Q: What are the target and the starting binder?

A: The target is a Klebsiella phage terminase, possibly just one domain of it: MLTPAQRHFQKVMAERRGISDERDAETRTAHEQILFRLHMHKSSLSQIQSRQAKAAVKASILPEFQGWIDGTIEGDSGRADPVITTLMVWAVDCSDYALALRIGRYVVKHGLRHAG

The binder is an antibody Fv: VH: DVQLQESGPSLVKPSQTLSLTCSVTGDGSKNDDLSWIRKFPGNRLEYMGYVDKDGFALYNPSLKSRISITRDTSKNQYYLDLNSVTTEDTATYYCANNNLLYWGQGTLVTVSA VL: DIVLTQSPATLSVTPGNSVSLSCRASQSVGISAHWYQQKSHESPRLLIKYVSVRLSGIPSRFSGSGSGTDFTLSINSVETEDFGMYFCQQAMSFGVTFGGGTKLEIK

A model of the two together, with the target as the first chain:
Amino acid sequence: MLTPAQRHFQKVMAERRGISDERDAETRTAHEQILFRLHMHKSSLSQIQSRQAKAAVKASILPEFQGWIDGTIEGDSGRADPVITTLMVWAVDCSDYALALRIGRYVVKHGLRHAG
Amino acid sequence: DVQLQESGPSLVKPSQTLSLTCSVTGDGSKNDDLSWIRKFPGNRLEYMGYVDKDGFALYNPSLKSRISITRDTSKNQYYLDLNSVTTEDTATYYCANNNLLYWGQGTLVTVSA
Amino acid sequence: DIVLTQSPATLSVTPGNSVSLSCRASQSVGISAHWYQQKSHESPRLLIKYVSVRLSGIPSRFSGSGSGTDFTLSINSVETEDFGMYFCQQAMSFGVTFGGGTKLEIK
Repeated sequence: MLTPAQRHFQKVMAERRGISDERDAETRTAHEQILFRLHMHKSSLSQIQSRQAKAAVKASILPEFQGWIDGTIEGDSGRADPVITTLMVWAVDCSDYALALRIGRYVVKHGLRHAG
Repeated sequence: DVQLQESGPSLVKPSQTLSLTCSVTGDGSKNDDLSWIRKFPGNRLEYMGYVDKDGFALYNPSLKSRISITRDTSKNQYYLDLNSVTTEDTATYYCANNNLLYWGQGTLVTVSA
Repeated sequence: DIVLTQSPATLSVTPGNSVSLSCRASQSVGISAHWYQQKSHESPRLLIKYVSVRLSGIPSRFSGSGSGTDFTLSINSVETEDFGMYFCQQAMSFGVTFGGGTKLEIK
């Protein structure tokens, strides 16, 4: 579980990314770190055969992204982000429908698409 | 049924660049992420970084200034370049894919004058 | 920078007995702790992902437990092929780290 400070940093970086340009090294680095974490989880989940075990793991790892989710939604920029769309799918997969709906409203509002 | 094989020099002089190749064969080679890990004398493991199918790479911050991980999709080969090596870079180097599920056999690289 | 501390450094056991290997993280990693085995002259072998999820082909005598900062790998009824090094690994933050390892050896 992230510390409160780590969650807060994640939130601030996600909010700031929505209004920053590509040359903002701090937000770019923060986005790369969250993408890395997402990627490592995707790869690890693909190694688990049981759908029930995958759902349990997704439920347990989603809190790691709470700061990113909060910052992205509260910043409300609609900037393309494969992280947020993947997290919506994971929320559905683990039956966290409150979270899935919260992310889903943001995704629909901004016309974002989940690739595959 | 994926096989990974590291290749490159076994001896590198200090201040030079260590360059290794990981060749990936077998049917499952569509998993494009590949990581480099090294094991020092004394059994300490260090994750060095990875490159994904699109050429996006992420590196261990301790190595970021001197490491490059790249790929050649036509050859299904992945490369590690580590610049400005010292004797402290002596280690067995592994490539691994699918988030460290499949590992090569490892190659010992000694950095010595 | 998350440091993983494994204990004991060496664990001697008679085949047939059970053992527990400890891994402690310097800060919480949630359930993002994984276990590897490495026998002499072999590459590391992934045993368990996410604390407790055994990979296909891993014998049921291996199990994992814990969360946050304290993780345990248990081997019930150790067999002779189980001797070797065991590493825990975290991937919670960038810069994936491994513990220093526990050597499991015959008593």

H: and L: mark its heavy and light chains, each numbered sequentially; unprefixed residues are the target's. All structures and binding effects here are model predictions, not experimental findings.

Q: Where does the starting design, our first lead, sit?

A: On a mostly helical surface. The heavy chain follows the helix from Glu32 to Gln47. The light chain shares that helix and also reaches Ile48, the stretch from Val57 to Glu64, and the N-terminus.

Q: Does H:L101V + L:Y50Q improve affinity?

A: No, predicted affinity drops. H:Val101 in CDR-H3 still touches Gln47. In CDR-L2, L:Gln50 keeps the tyrosine's hydrogen bond to His41 but loses its packing against His41, Ser44, Ile48 and Val57, suggesting that the bond cannot stand in for the ring.

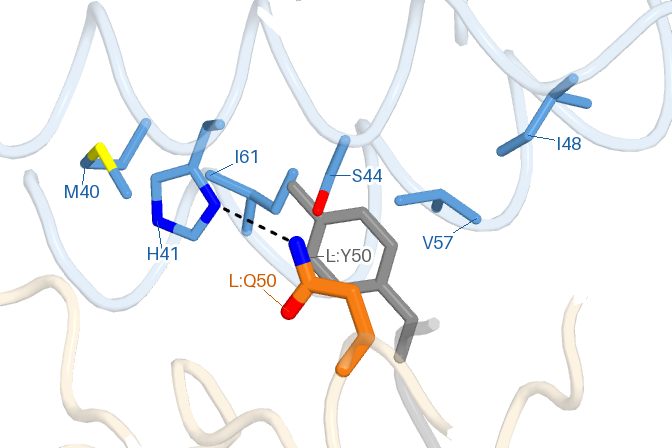
L:Y50Q amid Met40, His41, Ser44, Ile48, Val57 and Ile61, with the old side chain gray, the new one orange and target residues blue. Throughout, dashed lines are the polar contacts of just the one model drawn; some don't hold up in repeat predictions, and the text doesn't count them.

Q: True or false: L:S28H + L:G30P strengthens binding.

A: False; predicted binding gets far weaker. Both CDR-L1 positions only graze Met1 in the lead, and the mutant has no reliable pose. Proline may restrict the loop where glycine lets it bend, but the contacts do not settle the cause.

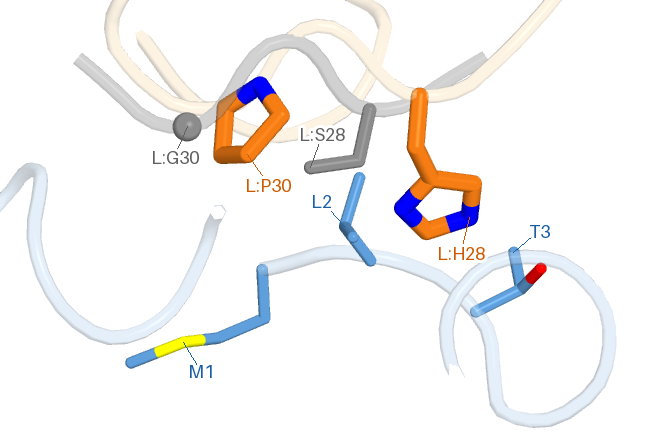
L:S28H + L:G30P beside Met1, Leu2 and Thr3.

Q: How does L:S28N + L:Y50H compare with the current lead?

A: It is predicted to bind much more weakly, again without a trustworthy pose. Histidine may be too small to span the tyrosine's patch, though the change beside Met1 could also matter.

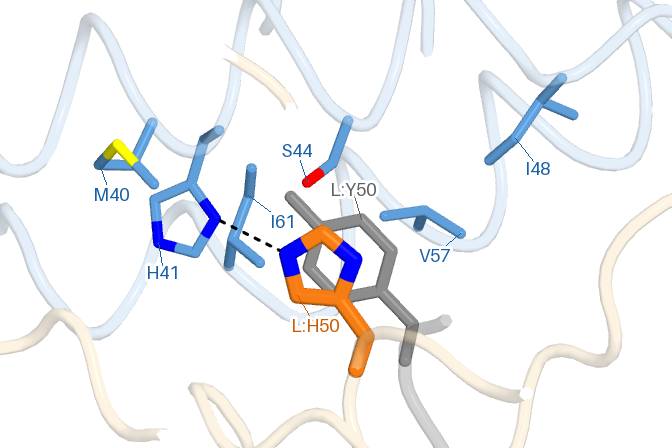
L:Y50H with Met40, His41, Ser44, Ile48, Val57 and Ile61.

Q: Would H:L58Y + L:V29S lose grip on the target?

A: Yes, its modelled grip loosens. In CDR-H2, H:Leu58 lies against Glu32 and Phe36, whereas tyrosine keeps only Phe36. L:29 skims Met1 either way, so any cost there may lie in support for CDR-L1.

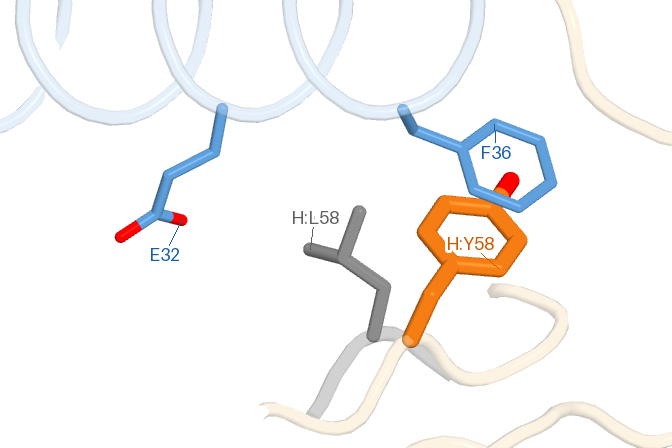
H:L58Y next to Glu32 and Phe36.

Q: Does H:D52A + H:N98L raise affinity?

A: Yes, predicted affinity improves. H:Asn98 in CDR-H3 offers a backbone hydrogen bond to Gln47; leucine instead nestles against His39, Met40 and Ser43, while H:Asn99 moves its bonding from Met40 and Ser44 to Ser43. The nonpolar cover plausibly helps, but H:D52A, with no steady contact before or after, may contribute indirectly. Both edits enter the current lead.

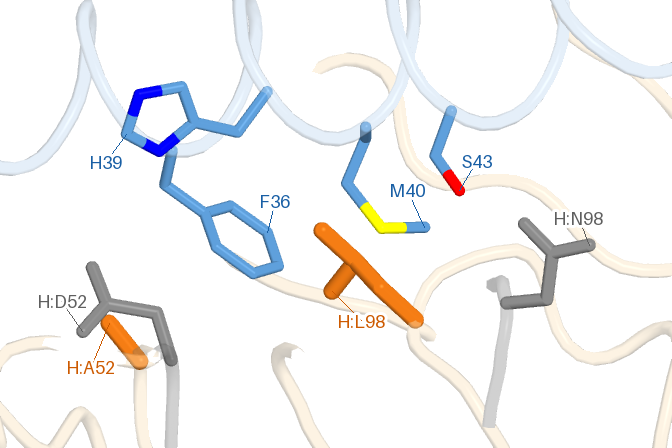
H:N98L + H:D52A with Phe36, His39, Met40 and Ser43, the old binder overlaid on the new pose.

Q: True or false: L:I31N + L:S93P tightens binding.

A: False; computed binding weakens. L:Ile31 in CDR-L1 rests on Val57, Ser60 and Ile61, and polar asparagine abandons the two hydrophobic partners. In CDR-L3, L:Pro93 presses on Arg37, which serine only brushes, but L:Met92 loses its backbone hydrogen bond to that arginine. Either loss could matter.

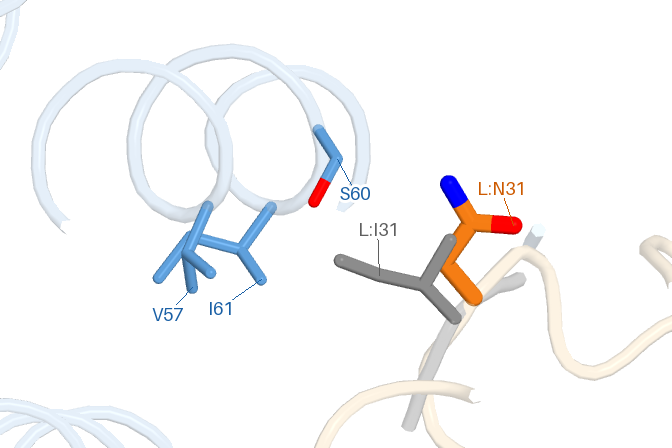
L:I31N facing Val57, Ser60 and Ile61.

Q: How does L:S32P + L:Y50S bind relative to the current lead?

A: More weakly, the model predicts. L:Ser32 in CDR-L1 lightly touches His41, Ile61 and Glu64, but neither new residue holds any steady contact. The pose shifts, and CDR-H3 gives up contacts with Ser43 and Gln47, perhaps because the tyrosine anchor is gone.

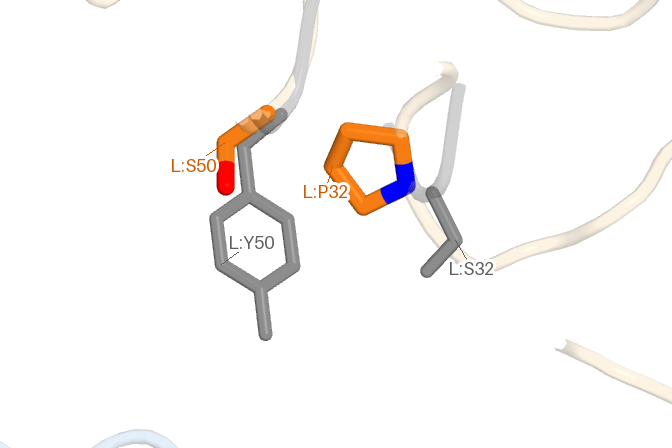
L:Y50S + L:S32P, the old binder overlaid on the new pose, with no target residue near enough to draw.

Q: Would L:F94Y + L:V96Y have a looser grip?

A: Yes, a looser grip is expected. In CDR-L3, L:94 goes from grazing Gln33 to lying on Phe36, and L:96 adds Met40 to its Phe36 contact. L:Gln27 loses a hydrogen bond to Gln6, but the added packing leaves the decline largely unexplained.

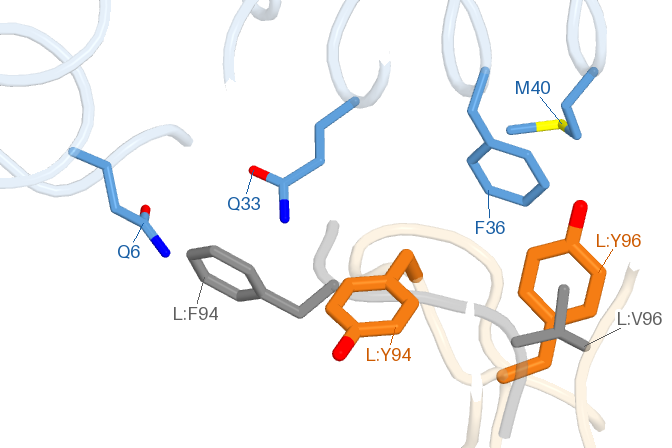
L:V96Y + L:F94Y with Gln6, Gln33, Phe36 and Met40.

Q: Is affinity better with H:Y50F + L:L55V?

A: No, computed affinity falls. H:Phe50 in CDR-H2 keeps Phe36 and adds His39, while shortening L:Leu55 in CDR-L2 removes a faint touch on Gln47. The heavy chain gains other contacts too, so the contacts offer no clear reason.

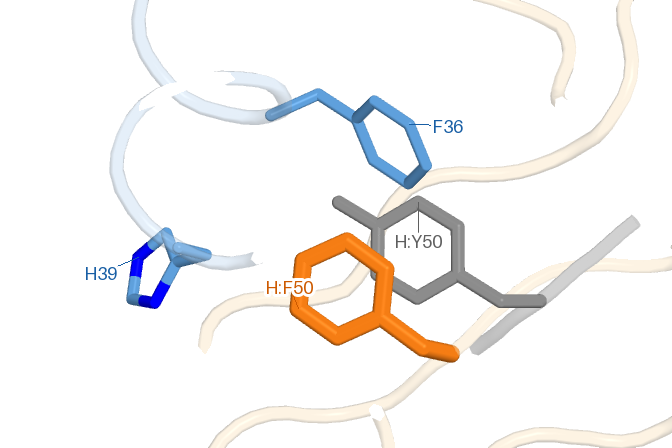
H:Y50F beside Phe36 and His39.

Q: True or false: L:S32L + L:L55W strengthens binding.

A: False; modelled binding gets weaker. L:Leu32 now leans on His41, and L:Trp55 on Gln47 and Ile48. However, L:Ile31 loses Val57, L:Val53 loses Ile48, and framework L:Lys49 loses its hydrogen bond to Ser44. The extra bulk seems to displace existing contacts.

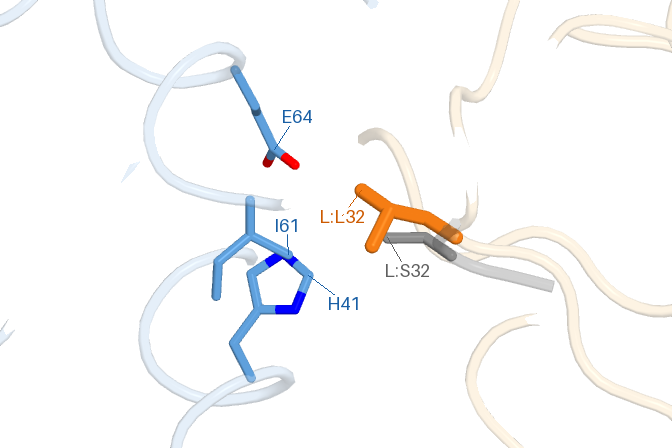
L:S32L among His41, Ile61 and Glu64.

Q: How does H:L98V + L:G30T compare with the current lead?

A: It is predicted to bind more tightly. H:Val98 keeps His39 and Met40 and trades Ser43 for Phe36, a natural partner for a nonpolar side chain. L:Thr30 settles against Met1, which glycine hardly reaches. H:Asp33 also gains a hydrogen bond to His39. The credit cannot be divided, and both edits carry forward.

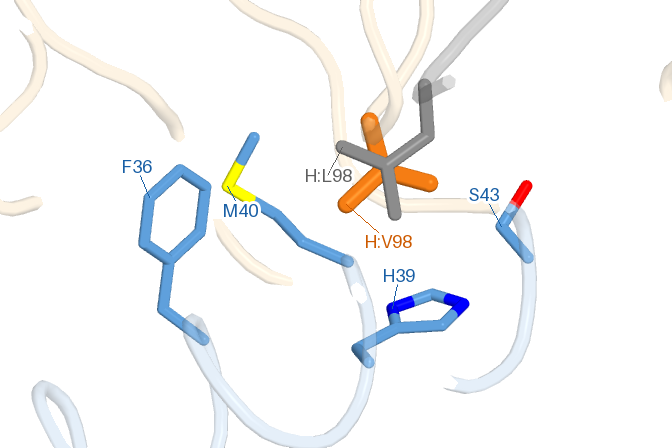
H:L98V with Phe36, His39, Met40 and Ser43.

Q: Would H:F56E + L:S93Q lose grip?

A: Yes, its predicted grip loosens greatly. H:Phe56 in CDR-H2 covers Arg28, Thr29 and Glu32; glutamate forfeits that and puts a negative charge near Glu32, probably causing repulsion. L:Gln93 touches Leu2 but drops the hydrogen bond that serine makes to Gln6 in this lead. L:Gln27 loses its bond to Gln6 as well.

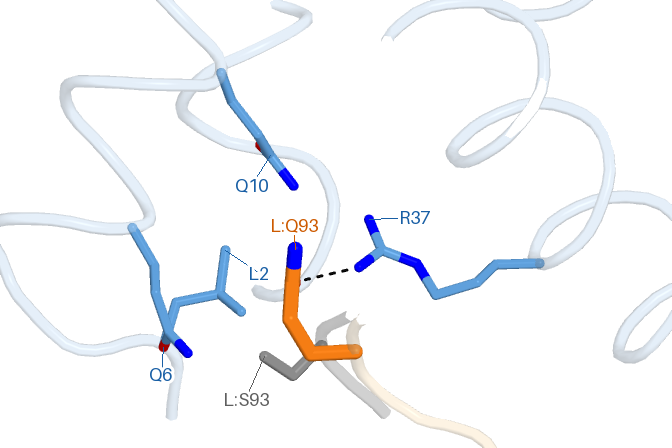
L:S93Q near Leu2, Gln6, Gln10 and Arg37.

Q: Does L:T30L + L:Y50N improve affinity?

A: No, predicted affinity drops sharply. L:Leu30 adds Leu2 to its Met1 contact, but L:Asn50 retains none of the tyrosine's partners. The binder shifts, exchanging several hydrogen bonds for others, again consistent with a lost anchor.

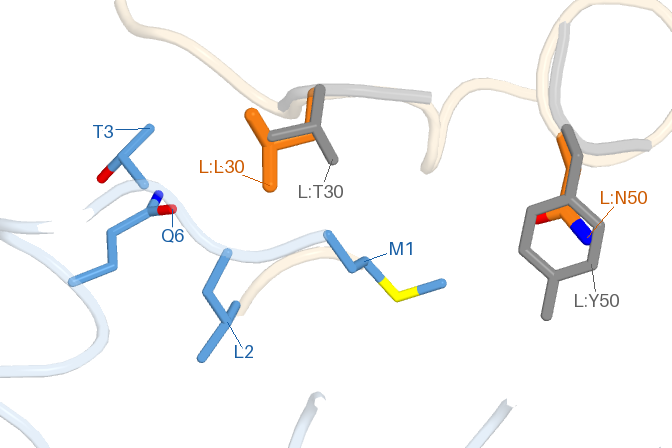
L:Y50N + L:T30L with Met1, Leu2, Thr3 and Gln6, the old binder overlaid on the new pose.

Q: True or false: H:D33T + L:Y50I makes binding stronger.

A: False; computed binding is far weaker. H:Asp33 in CDR-H1 hydrogen-bonds to His39 and lies against it, while threonine scarcely reaches it. L:Ile50 finds no steady partner and the pose moves, so hydrophobicity alone seems unable to replace the tyrosine.

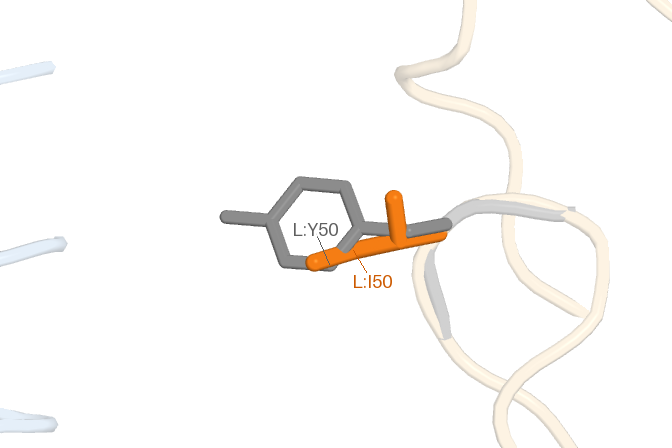
L:Y50I, the old binder overlaid on the new pose, with no target residue close enough to show.

Q: How does H:N99D + L:S93V bind compared with the current lead?

A: More tightly, by prediction. H:Asp99 keeps asparagine's packing and hydrogen bond with the Ser43 side chain, and bonds to the backbone of Ser44 instead of Ser43. L:Val93 gives up serine's bond to Gln6 but fits against Gln33, Ile34, Arg37 and Glu64, with a backbone hydrogen bond to Glu64. L:Ser32 also gains a bond to Arg37. Valine may suit this niche better than proline or glutamine, though neither edit is isolated. Both are kept.

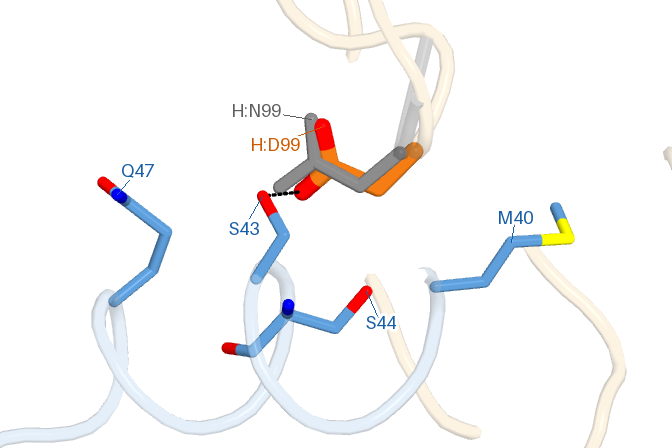
H:N99D beside Met40, Ser43, Ser44 and Gln47.

Q: Which design is best overall?

A: That last mutant, which carries H:D52A + H:N98V + H:N99D + L:G30T + L:S93V. It has a confidently modelled interface and is predicted to bind far better than the start.

Its sequence is: VH: DVQLQESGPSLVKPSQTLSLTCSVTGDGSKNDDLSWIRKFPGNRLEYMGYVAKDGFALYNPSLKSRISITRDTSKNQYYLDLNSVTTEDTATYYCANVDLLYWGQGTLVTVSA VL: DIVLTQSPATLSVTPGNSVSLSCRASQSVTISAHWYQQKSHESPRLLIKYVSVRLSGIPSRFSGSGSGTDFTLSINSVETEDFGMYFCQQAMVFGVTFGGGTKLEIK

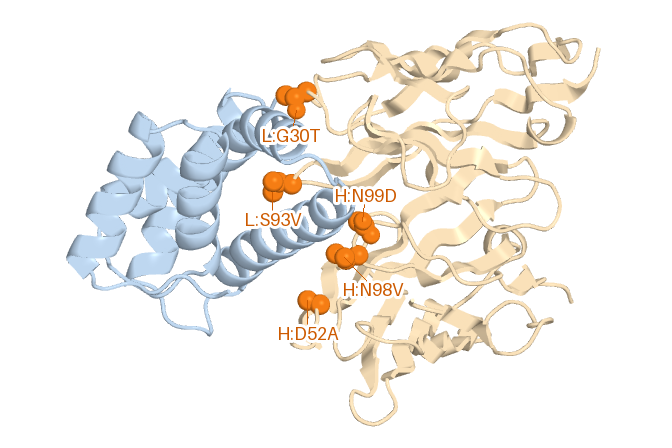
The final complex, target pale blue and binder pale orange, with side chains that differ from the start as orange spheres.

Q: What does this target want from a binder?

A: The predictions favor tyrosine at L:50, bonding to His41 while covering Ser44, Ile48 and Val57; every mutant replacing it fares worse. They favor compact nonpolar side chains at H:98 over Phe36, His39 and Met40, at L:93 near Ile34 and Arg37, and at L:31 on Val57 and Ile61. Phenylalanine suits H:56 beside Glu32, and threonine suits L:30 against Met1. Aspartates at H:33 and H:99 supply hydrogen bonds to His39 and Ser43.

They disfavor swapping H:Phe56 for an acid, prolines at L:30, L:32 or L:93, and extra bulk at L:32 and L:55 or at L:94 and L:96. Since every edit comes paired with another, these preferences remain inferences.